# Swapping residues in an antibody Fv against PBS lyase

The target was PBS lyase from Methanomicrobiales, possibly a single domain of it.

Target sequence: MPTKIQRGDEMPKASPEKERIEYLISLLRVSDIDTRWRAARTLAGLGDIALSPLLSRVYDDDDNVRLLSIWALGRMGDLRAADAVSRCRDDDNHFVKMASEGAVSRLSR

Starting Fv, with heavy (H:) and light (L:) chains each numbered sequentially: VH: EVKLEESGGGLVQPGGSMKLSCVASGFIYVLAEINWVRQSPEKGLEWVAEIFSFGGKSVTYYAESVKGRFTISSDKSKRSVYLQMNNLRAEDTGIYFCSLETFSIQYWGQGTLVTVSS VL: QAVVTQESALTTSPGETVTLTCRSSTGAITKYNYLNWVQEKPDHLFTGLIGGMNFRIPGVPARFSGSLIGDKAALTITGAQTDDEAIYFCALELGITEVFGGGTKLTVL

Predicted structure:
């Protein structure tokens, strides 16, 4: 497992994984819609380790980042996201509001 | 209640073309994934294509077996999804279903039969 | 190409508990995978049962549950009924594609 770019055996996975998550988050705002959608799907599949990063993006300036972050949280199904997603029902963007209502319904079960 | 109804299937010769329609009625959530899935005795259920829309734009994806020959599209004002199938082959024979998924809830149509035969 | 494998047929009796499984050729199915269960009844009537591994779709009887058992996804019917005689498919999401299992024919005698 250890490599020269990977210092220490038990800790390098957390650092590369954090970098991977931050990279995927950065893809949520790029111009290419396919890239944004694939990034959101990947983040939803990462589970626990993507929870806090995604939660921090439901307040992003970019409507589509908020929209895709809410989608990913709802698909992930982690009940810890319920409060934050519920607050997005007050969003100015019509699609974000609709997505938040759907995700809240999914997360309240 | 979301309901899906496919239409447009029938008999077509190899090399021919056909357009399938799927009409959705009832409430549809934003960020719905809409798919075409086909069923045949030889291959069972096989995913064919997906369309997903947000922010006024759409992305589409295709199974390798149909890429370049099939085109999925939508008309939101008609609550419809289409599958344009060109250069049809015998192995495209099957019952074609549209399915819709939103936040882990799935809806399926009743299917439309496509037969590609000489 | 990925292959998703299910038991071809299982037989049970009313009141018994039966478990159907779903395995992927690409490796273990984990909690990070997205997998659905669908029921097919005569005349090609498909009904969604379970979304995202364990989310029982509203309106689906409580005797149906989805879970992970070892490296396989599982659909468990607790207290099978004669009306549960059907073909059951799992569908595994792999990247942007979806792969269906071959289906399990459940007979309830």
């Amino acid at each position: 497992m250890p490599t020269k770019i990977q210092r220490g055996d038990e800790m390098p996975k957390a650092s590369p994984e954090k970098e991977r998550i931050e990279y995927l988050i950065s893809l949520l705002r790029v111009s290419d819609i396919d890239t944004r959608w694939r990034a959101a799907r990947t983040l939803a599949g990462l589970g626990d380790i993507a929870l806090s990063p995604l939660l921090s993006r439901v307040y992003d300036d970019d409507d589509n980042v908020r929209l895709l972050s809410i989608w990913a949280l709802g698909r992930m199904g982690d009940l810890r996201a319920a409060d934050a997603v519920s607050r997005c029902r007050d969003d100015d963007n019509h699609f974000v509001k609709m997505a938040s209502e759907g995700a809240v319904s999914r997360l309240s079960r | 209640e979301v309901k899906l109804e496919e239409s447009g299937g029938g008999l077509v010769q190899p090399g021919g073309s056909m357009k399938l329609s799927c009409v959705a009625s009832g409430f549809i959530y934003v960020l719905a994934e809409i798919n075409w899935v086909r069923q045949s005795p030889e291959k069972g259920l096989e995913w064919v294509a997906e369309i997903f829309s947000f922010g006024g734009k759409s992305v589409t994806y295709y199974a390798e077996s149909v890429k370049g020959r099939f085109t999925i599209s939508s008309d939101k004002s008609k609550r419809s999804v289409y599958l344009q199938m060109n250069n049809l082959r015998a192995e495209d024979t099957g019952i074609y279903f549209c399915s819709l998924e939103t936040f882990s809830i799935q809806y399926w149509g009743q299917g439309t039969l496509v037969t590609v035969s000489s | 190409q990925a292959v998703v494998t299910q038991e071809s047929a299982l037989t049970t009796s009313p009141g018994e508990t039966v478990t159907l499984t779903c395995r992927s050729s690409t490796g273990a199915i984990t909690k990070y995978n997205y997998l659905n269960w669908v029921q097919e009844k005569p005349d090609h009537l498909f009904t969604g049962l379970i979304g995202g591994m364990n989310f029982r779709i509203p309106g689906v009887p409580a005797r149906f549950s989805g879970s992970l058992i070892g490296d396989k996804a599982a659909l468990t019917i607790t207290g099978a009924q004669t009306d549960d005689e059907a073909i059951y498919f799992c569908a595994l999401e792999l990247g942007i594609t979806e792969v269906f299992g071959g289906g399990t024919k459940l007979t309830v005698l």

No experiment stands behind these structures or binding outcomes; all are predictions.

## Round 1

The swaps were H:E50S, H:V59I and L:Y34F. On the target, H:Glu50 formed a salt bridge with Arg41, H:Val59 touched Ile33, Asp34 and Trp37, and L:Tyr34 lay against Arg75. Afterward, the binder was predicted to hold on far more loosely than the starting design, which remained the current lead.

H:Ser50 made no steady contact, H:Ile59 lost Asp34, and L:Phe34 added Arg41, Ala44 and Gly45. The pose shifted, breaking the H:Glu33 bridge to Arg75 and the H:Ser104 hydrogen bond to Arg106. Losing polar links to three arginines probably outweighed the added packing.

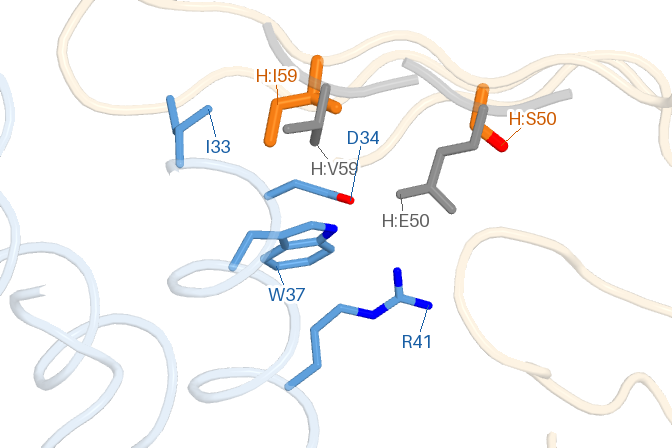
H:V59I and H:E50S, old side chains gray and new orange, with target Ile33, Asp34, Trp37 and Arg41 in blue. These views use one predicted model apiece and draw its polar contacts as dashes; the discussion ignores those that don't recur across predictions.

## Round 2

L:Y34L, L:F55Y and L:I96L replaced residues resting on target arginines: L:Tyr34 on Arg75, L:Phe55 on Arg106 and Arg109, and L:Ile96 on Arg38. Predicted affinity stood far below that of the current lead. No reliable pose emerged, so contacts could not explain the drop.

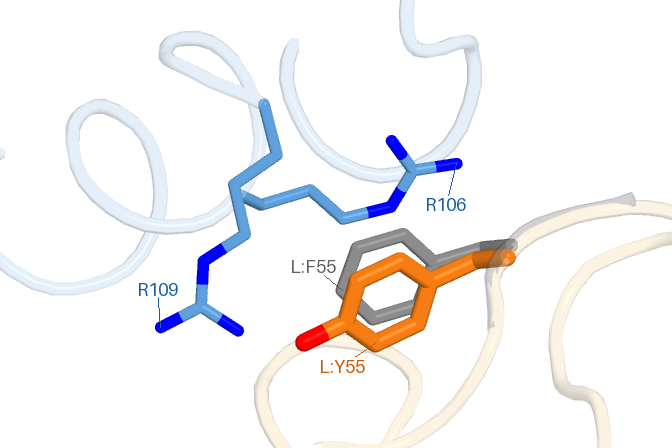
L:F55Y overlaid on the earlier pose, near target Arg106 and Arg109.

## Round 3

Next came H:F54Y, H:S104D and L:I96D. H:Phe54 had covered target Ile33, Asn64, Leu67 and Leu68, H:Ser104 had hydrogen-bonded to Arg106, and L:Ile96 had touched Arg38. With these swaps, the target was predicted to be engaged far worse than by the current lead. The binder could not be placed confidently, even though both new acids replaced neighbours of arginines.

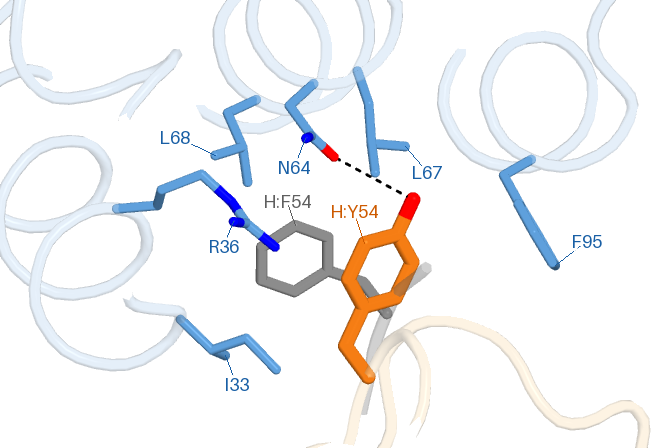
H:F54Y among target Ile33, Arg36, Asn64, Leu67, Leu68 and Phe95.

## Round 4

H:E33Y replaced a glutamate that lay against target Trp37 and bridged both Arg41 and Arg75. The modelled hold was far looser than the current lead's, and the pose was uncertain. A bulky, neutral ring presumably could not stand in for a carboxylate shared by two positive charges.

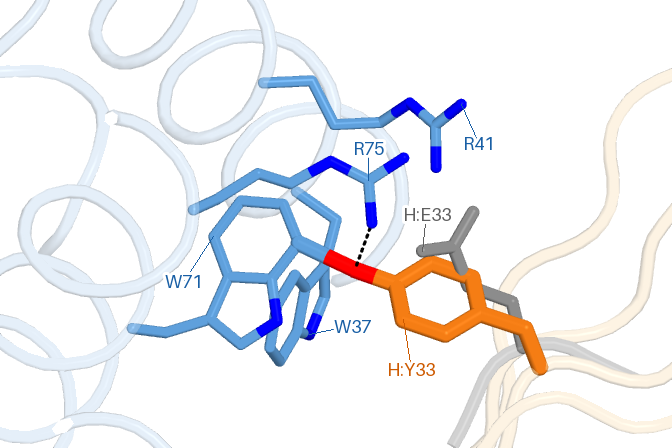
H:E33Y with target Trp37, Arg41, Trp71 and Arg75.

## Round 5

H:F52L, H:V59L and L:Y34R came together. H:Phe52 and H:Val59 both touched target Trp37, the valine also reaching Ile33 and Asp34, while L:Tyr34 met Arg75. Computed affinity fell far below the current lead's, without a dependable pose. Repulsion between L:Arg34 and target Arg75 was one possible cause, but was not isolated.

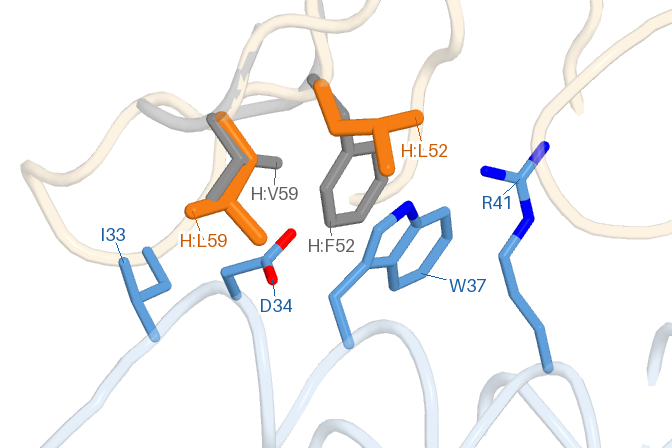
H:V59L and H:F52L overlaid on the earlier pose, near target Ile33, Asp34, Trp37 and Arg41.

## Round 6

H:V30M lengthened a CDR-H1 residue sitting on target Phe95 and Met98. In the prediction, the target was engaged about as well as by the current lead, and the swap was not kept. Methionine touched the same pair, suggesting that valine already supplied enough hydrophobic surface.

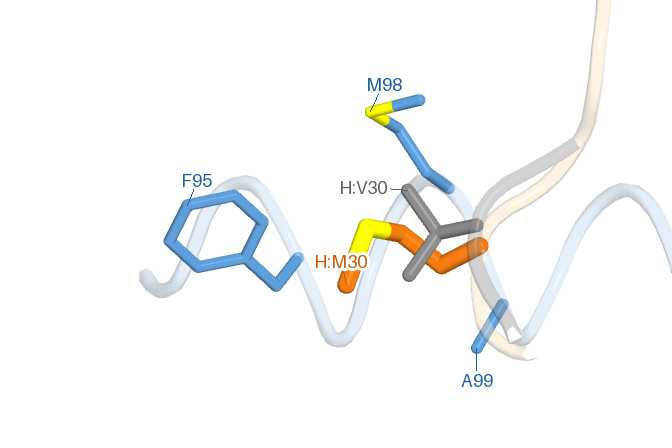
H:V30M beside target Phe95, Met98 and Ala99.

## Round 7

H:K57E reversed the charge of a CDR-H2 residue that touched target Ile33. The binder was predicted to hold on more tightly than the current lead, and took its place.

H:Glu57 kept the Ile33 contact and added a salt bridge to Arg36. The likely gain came from putting an attractive charge where lysine may have been repelled.

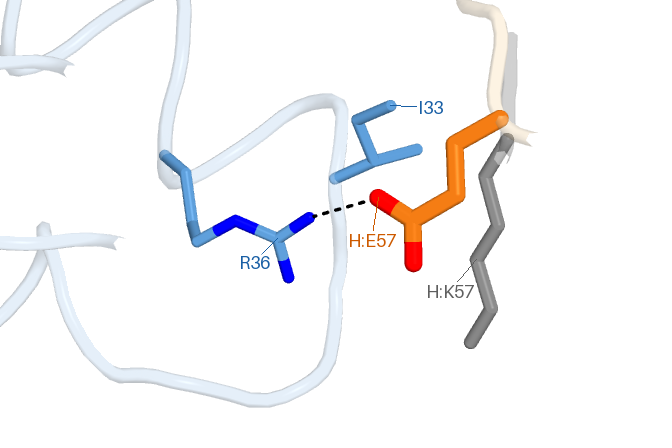
H:K57E with target Ile33 and Arg36.

## Round 8

The swaps were H:I28V, H:F52A and L:Y32N. In the current lead, H:Ile28 touched target Met98, H:Phe52 no longer had a steady partner, and L:Tyr32 covered Gly45, Leu46 and Gly47. Predicted affinity stood above the current lead's, and all three were carried forward.

H:Val28 only grazed Met98, H:Ala52 settled against Trp37, and L:Asn32 kept just Gly45. L:Glu93 also gained packing against Arg41. Smaller side chains may have let the surfaces fit more comfortably, though no single swap could be credited.

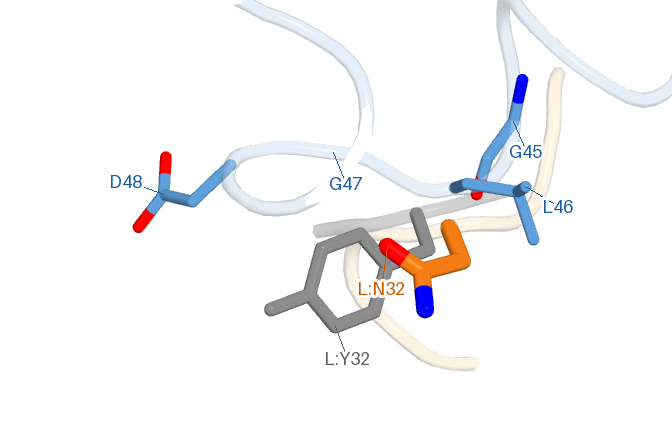
L:Y32N beside target Gly45, Leu46, Gly47 and Asp48.

## Round 9

H:F54L and H:G55R in CDR-H2 accompanied L:I96E in CDR-L3. H:Phe54 had touched target Ile33, Trp37, Leu67 and Leu68, H:Gly55 had brushed Leu67 and Phe95, and L:Ile96 had leaned on Arg38. Modelled engagement was better than with the current lead, so this variant replaced it.

H:Leu54 kept all but Trp37. H:Arg55 bridged Asp63, hydrogen-bonded to Asn64 and lay along Leu67 and Phe95. L:Glu96 paired with Arg38 and L:Lys31 with Asp48, while H:Tyr61 lost its hydrogen bond to Asp34. Better charge matching plausibly helped, but the swaps were tested only together here.

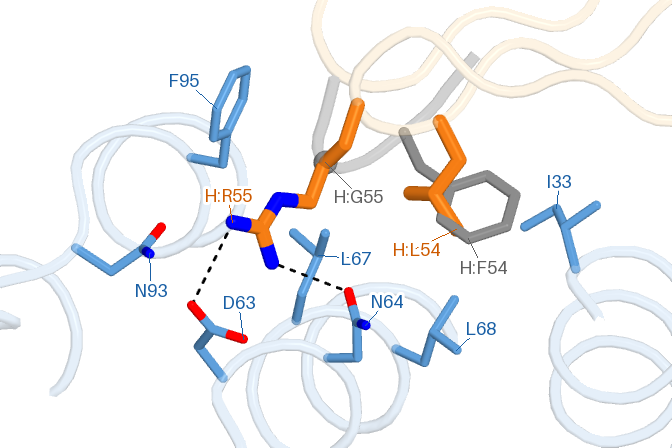
H:F54L and H:G55R with target Ile33, Asp63, Asn64, Leu67, Leu68 and Phe95.

## Round 10

L:Y34W enlarged the CDR-L1 ring resting on target Arg75. The binder was expected to hold on more loosely than the current lead.

Tryptophan kept Arg75 and reached Arg106, which also gained hydrogen bonds to the backbone of L:Gly51 and L:Gly52. However, H:Glu33 lost its Arg75 bridge and H:Leu54 left Leu67. The new contacts apparently did not repay those losses.

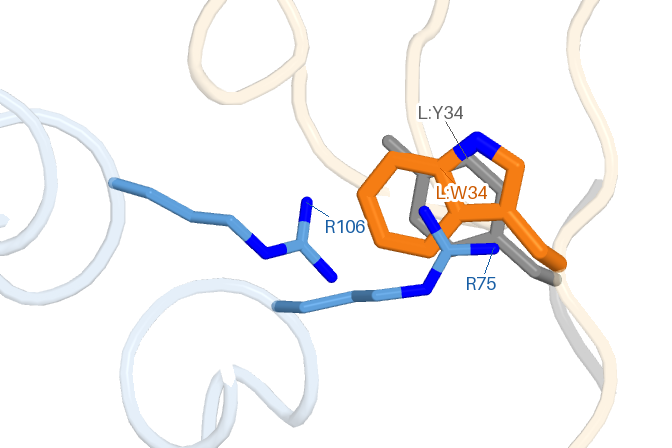
L:Y34W with target Arg75 and Arg106.

## Round 11

H:V30F put a ring where valine touched target Phe95 and Met98. Computed affinity stood about level with the current lead's, and valine stayed. Phenylalanine additionally reached Leu67 and Ala99, but as with methionine, extra hydrophobic bulk seemed to be tolerated without reward.

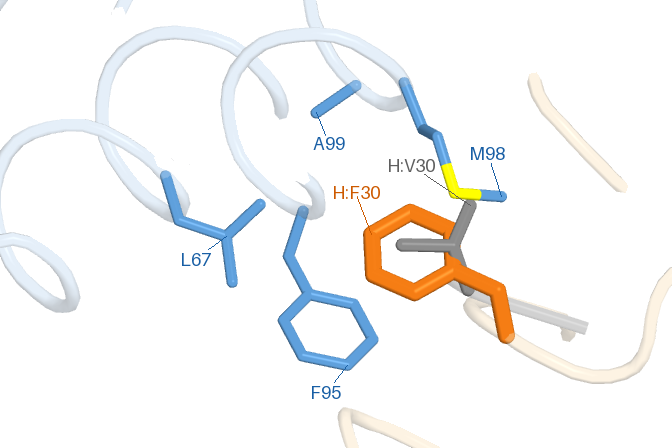
H:V30F among target Leu67, Phe95, Met98 and Ala99.

## Round 12

This round combined H:L54R, H:F103I and L:F55V. H:Leu54 sat on target Ile33, Leu67 and Leu68, H:Phe103 in CDR-H3 on Trp71, Ala99, Gly102 and Ala103, and L:Phe55 on Ser105 and Arg106. Predicted engagement was far worse than with the current lead, and no trustworthy pose was found. Charging a hydrophobic contact and removing two rings could each have contributed.

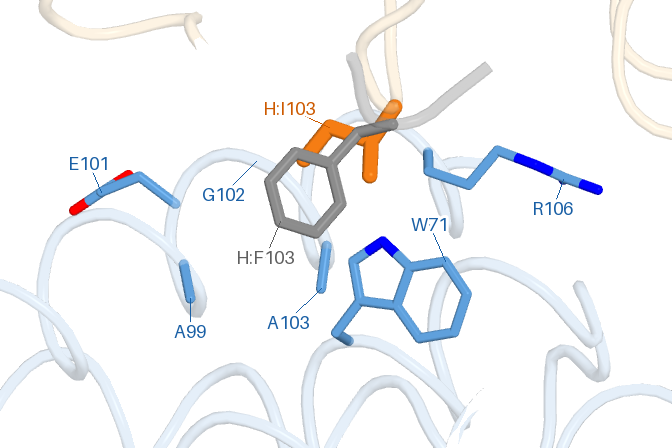
H:F103I overlaid on the earlier pose, near target Trp71, Ala99, Gly102 and Ala103.

## Round 13

H:R55I replaced the arginine that bonded to target Asp63 and Asn64 and touched Leu67 and Phe95. The binder was predicted to hold on about as tightly as the current lead, which was retained.

Isoleucine kept only the hydrophobic contacts. Elsewhere, H:Glu50 lost its Arg41 bridge and H:Leu54 left both leucines, while H:Phe27 reached Met98 and H:Tyr29 reached Glu101 and Gly102. Either the arginine's polar bonds mattered little or the new packing compensated.

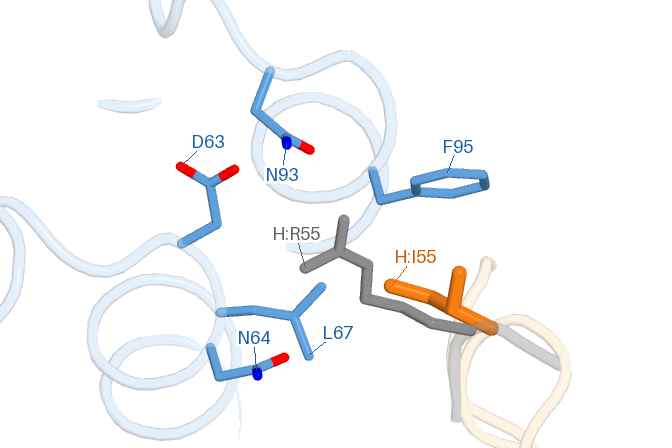
H:R55I with target Asp63, Asn64, Leu67, Asn93 and Phe95.

## Round 14

The swaps were H:A52P, H:E57G and L:N32S. H:Ala52 had touched target Trp37, H:Glu57 had met Ile33 and bridged Arg36, and L:Asn32 had skimmed Gly45 through Gly47. Modelled affinity stood far below the current lead's, with the pose unresolved. Glycine could not form the bridge, and both heavy-chain swaps may have distorted CDR-H2.

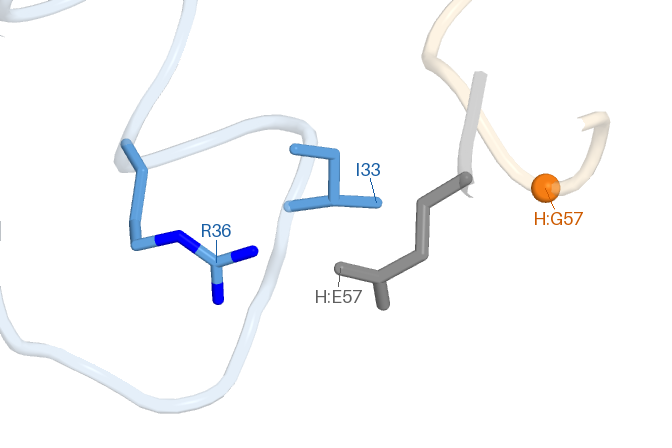
H:E57G overlaid on the earlier pose, near target Ile33 and Arg36.

## Round 15

H:L54Y, H:E57D and L:Y34S altered the leucine on target Ile33, Leu67 and Leu68, the glutamate bridging Arg36, and the tyrosine on Arg75. The target was predicted to be engaged far worse than by the current lead.

H:Tyr54 kept leucine's partners, added Trp37 and hydrogen-bonded to Arg36. But H:Asp57 made no bridge, and L:Ser34 scarcely reached Arg75. Shortening those two side chains probably contributed, though the tyrosine may have too.

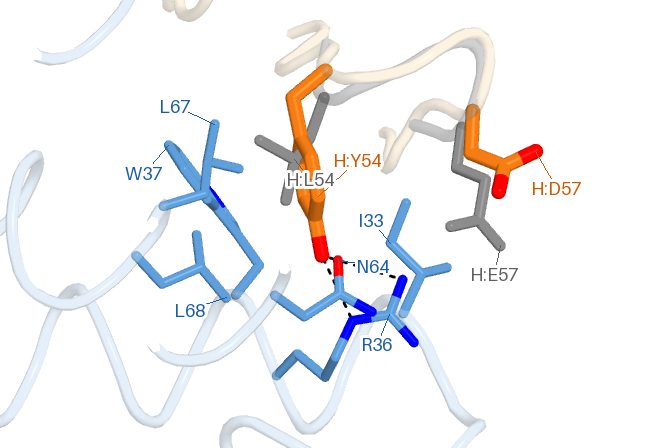
H:L54Y and H:E57D with target Ile33, Arg36, Trp37, Asn64, Leu67 and Leu68.

## Round 16

H:V30Y, H:L54Q and L:F55Y added polar groups where H:Val30 met target Phe95 and Met98, H:Leu54 met Ile33, Leu67 and Leu68, and L:Phe55 met Ser105 and Arg106. The computed hold was far looser than the current lead's. Burying those groups may have been costly, but there was no reliable pose to check.

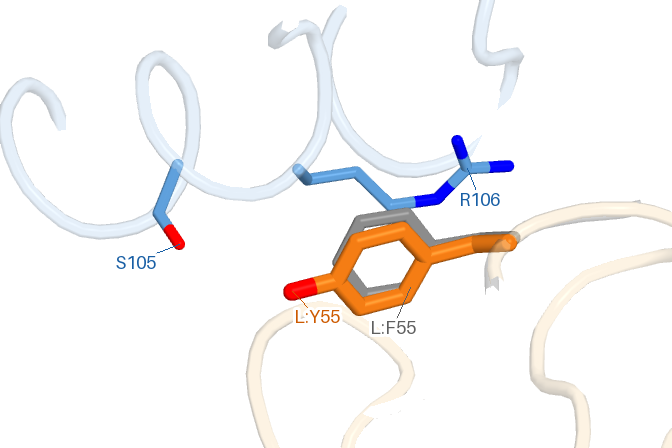
L:F55Y overlaid on the earlier pose, near target Ser105 and Arg106.

## What the target wanted

The best design came from round 9 and was predicted to bind far better than the start. It carried H:I28V, H:F52A, H:F54L, H:G55R, H:K57E, L:Y32N and L:I96E.

Final Fv: VH: EVKLEESGGGLVQPGGSMKLSCVASGFVYVLAEINWVRQSPEKGLEWVAEIASLRGESVTYYAESVKGRFTISSDKSKRSVYLQMNNLRAEDTGIYFCSLETFSIQYWGQGTLVTVSS VL: QAVVTQESALTTSPGETVTLTCRSSTGAITKNNYLNWVQEKPDHLFTGLIGGMNFRIPGVPARFSGSLIGDKAALTITGAQTDDEAIYFCALELGETEVFGGGTKLTVL

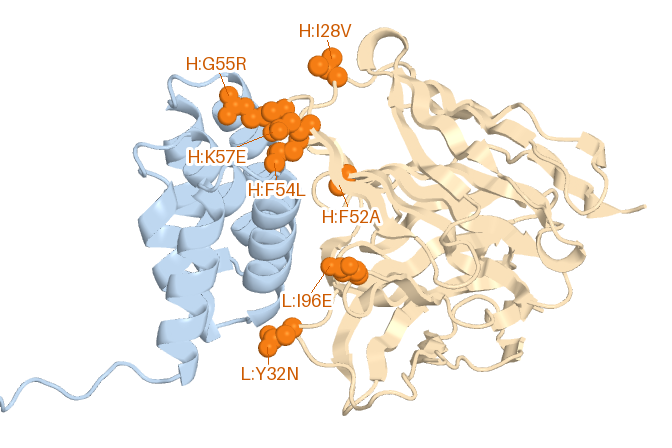
The final complex, target pale blue and binder pale orange, with side chains that differ from the start as orange spheres.

The predictions favored glutamates facing the target's arginines: H:Glu33 and L:Glu93 at Arg41 and Arg75, H:Glu50 at Arg41, H:Glu57 at Arg36, and L:Glu96 at Arg38. Single swaps supported H:Glu33 and H:Glu57 most directly.

Around these charges, the favored design placed small H:Ala52 against Trp37, nonpolar H:Leu54 against Ile33, Leu67 and Leu68, H:Leu31 and H:Phe103 against Trp71, and the rings of L:Tyr34 and L:Phe55 against Arg75 and Arg106. Position H:30 accepted valine, methionine or phenylalanine, and H:55 arginine or isoleucine.

The predictions argued against tyrosine at H:33 and tryptophan at L:34. Less certainly, because the swaps came in groups, they disfavored polar residues at H:54, shorter ones at H:57, other replacements of L:Tyr34, and changes to L:Phe55. Added contacts alone did not reliably raise predicted affinity.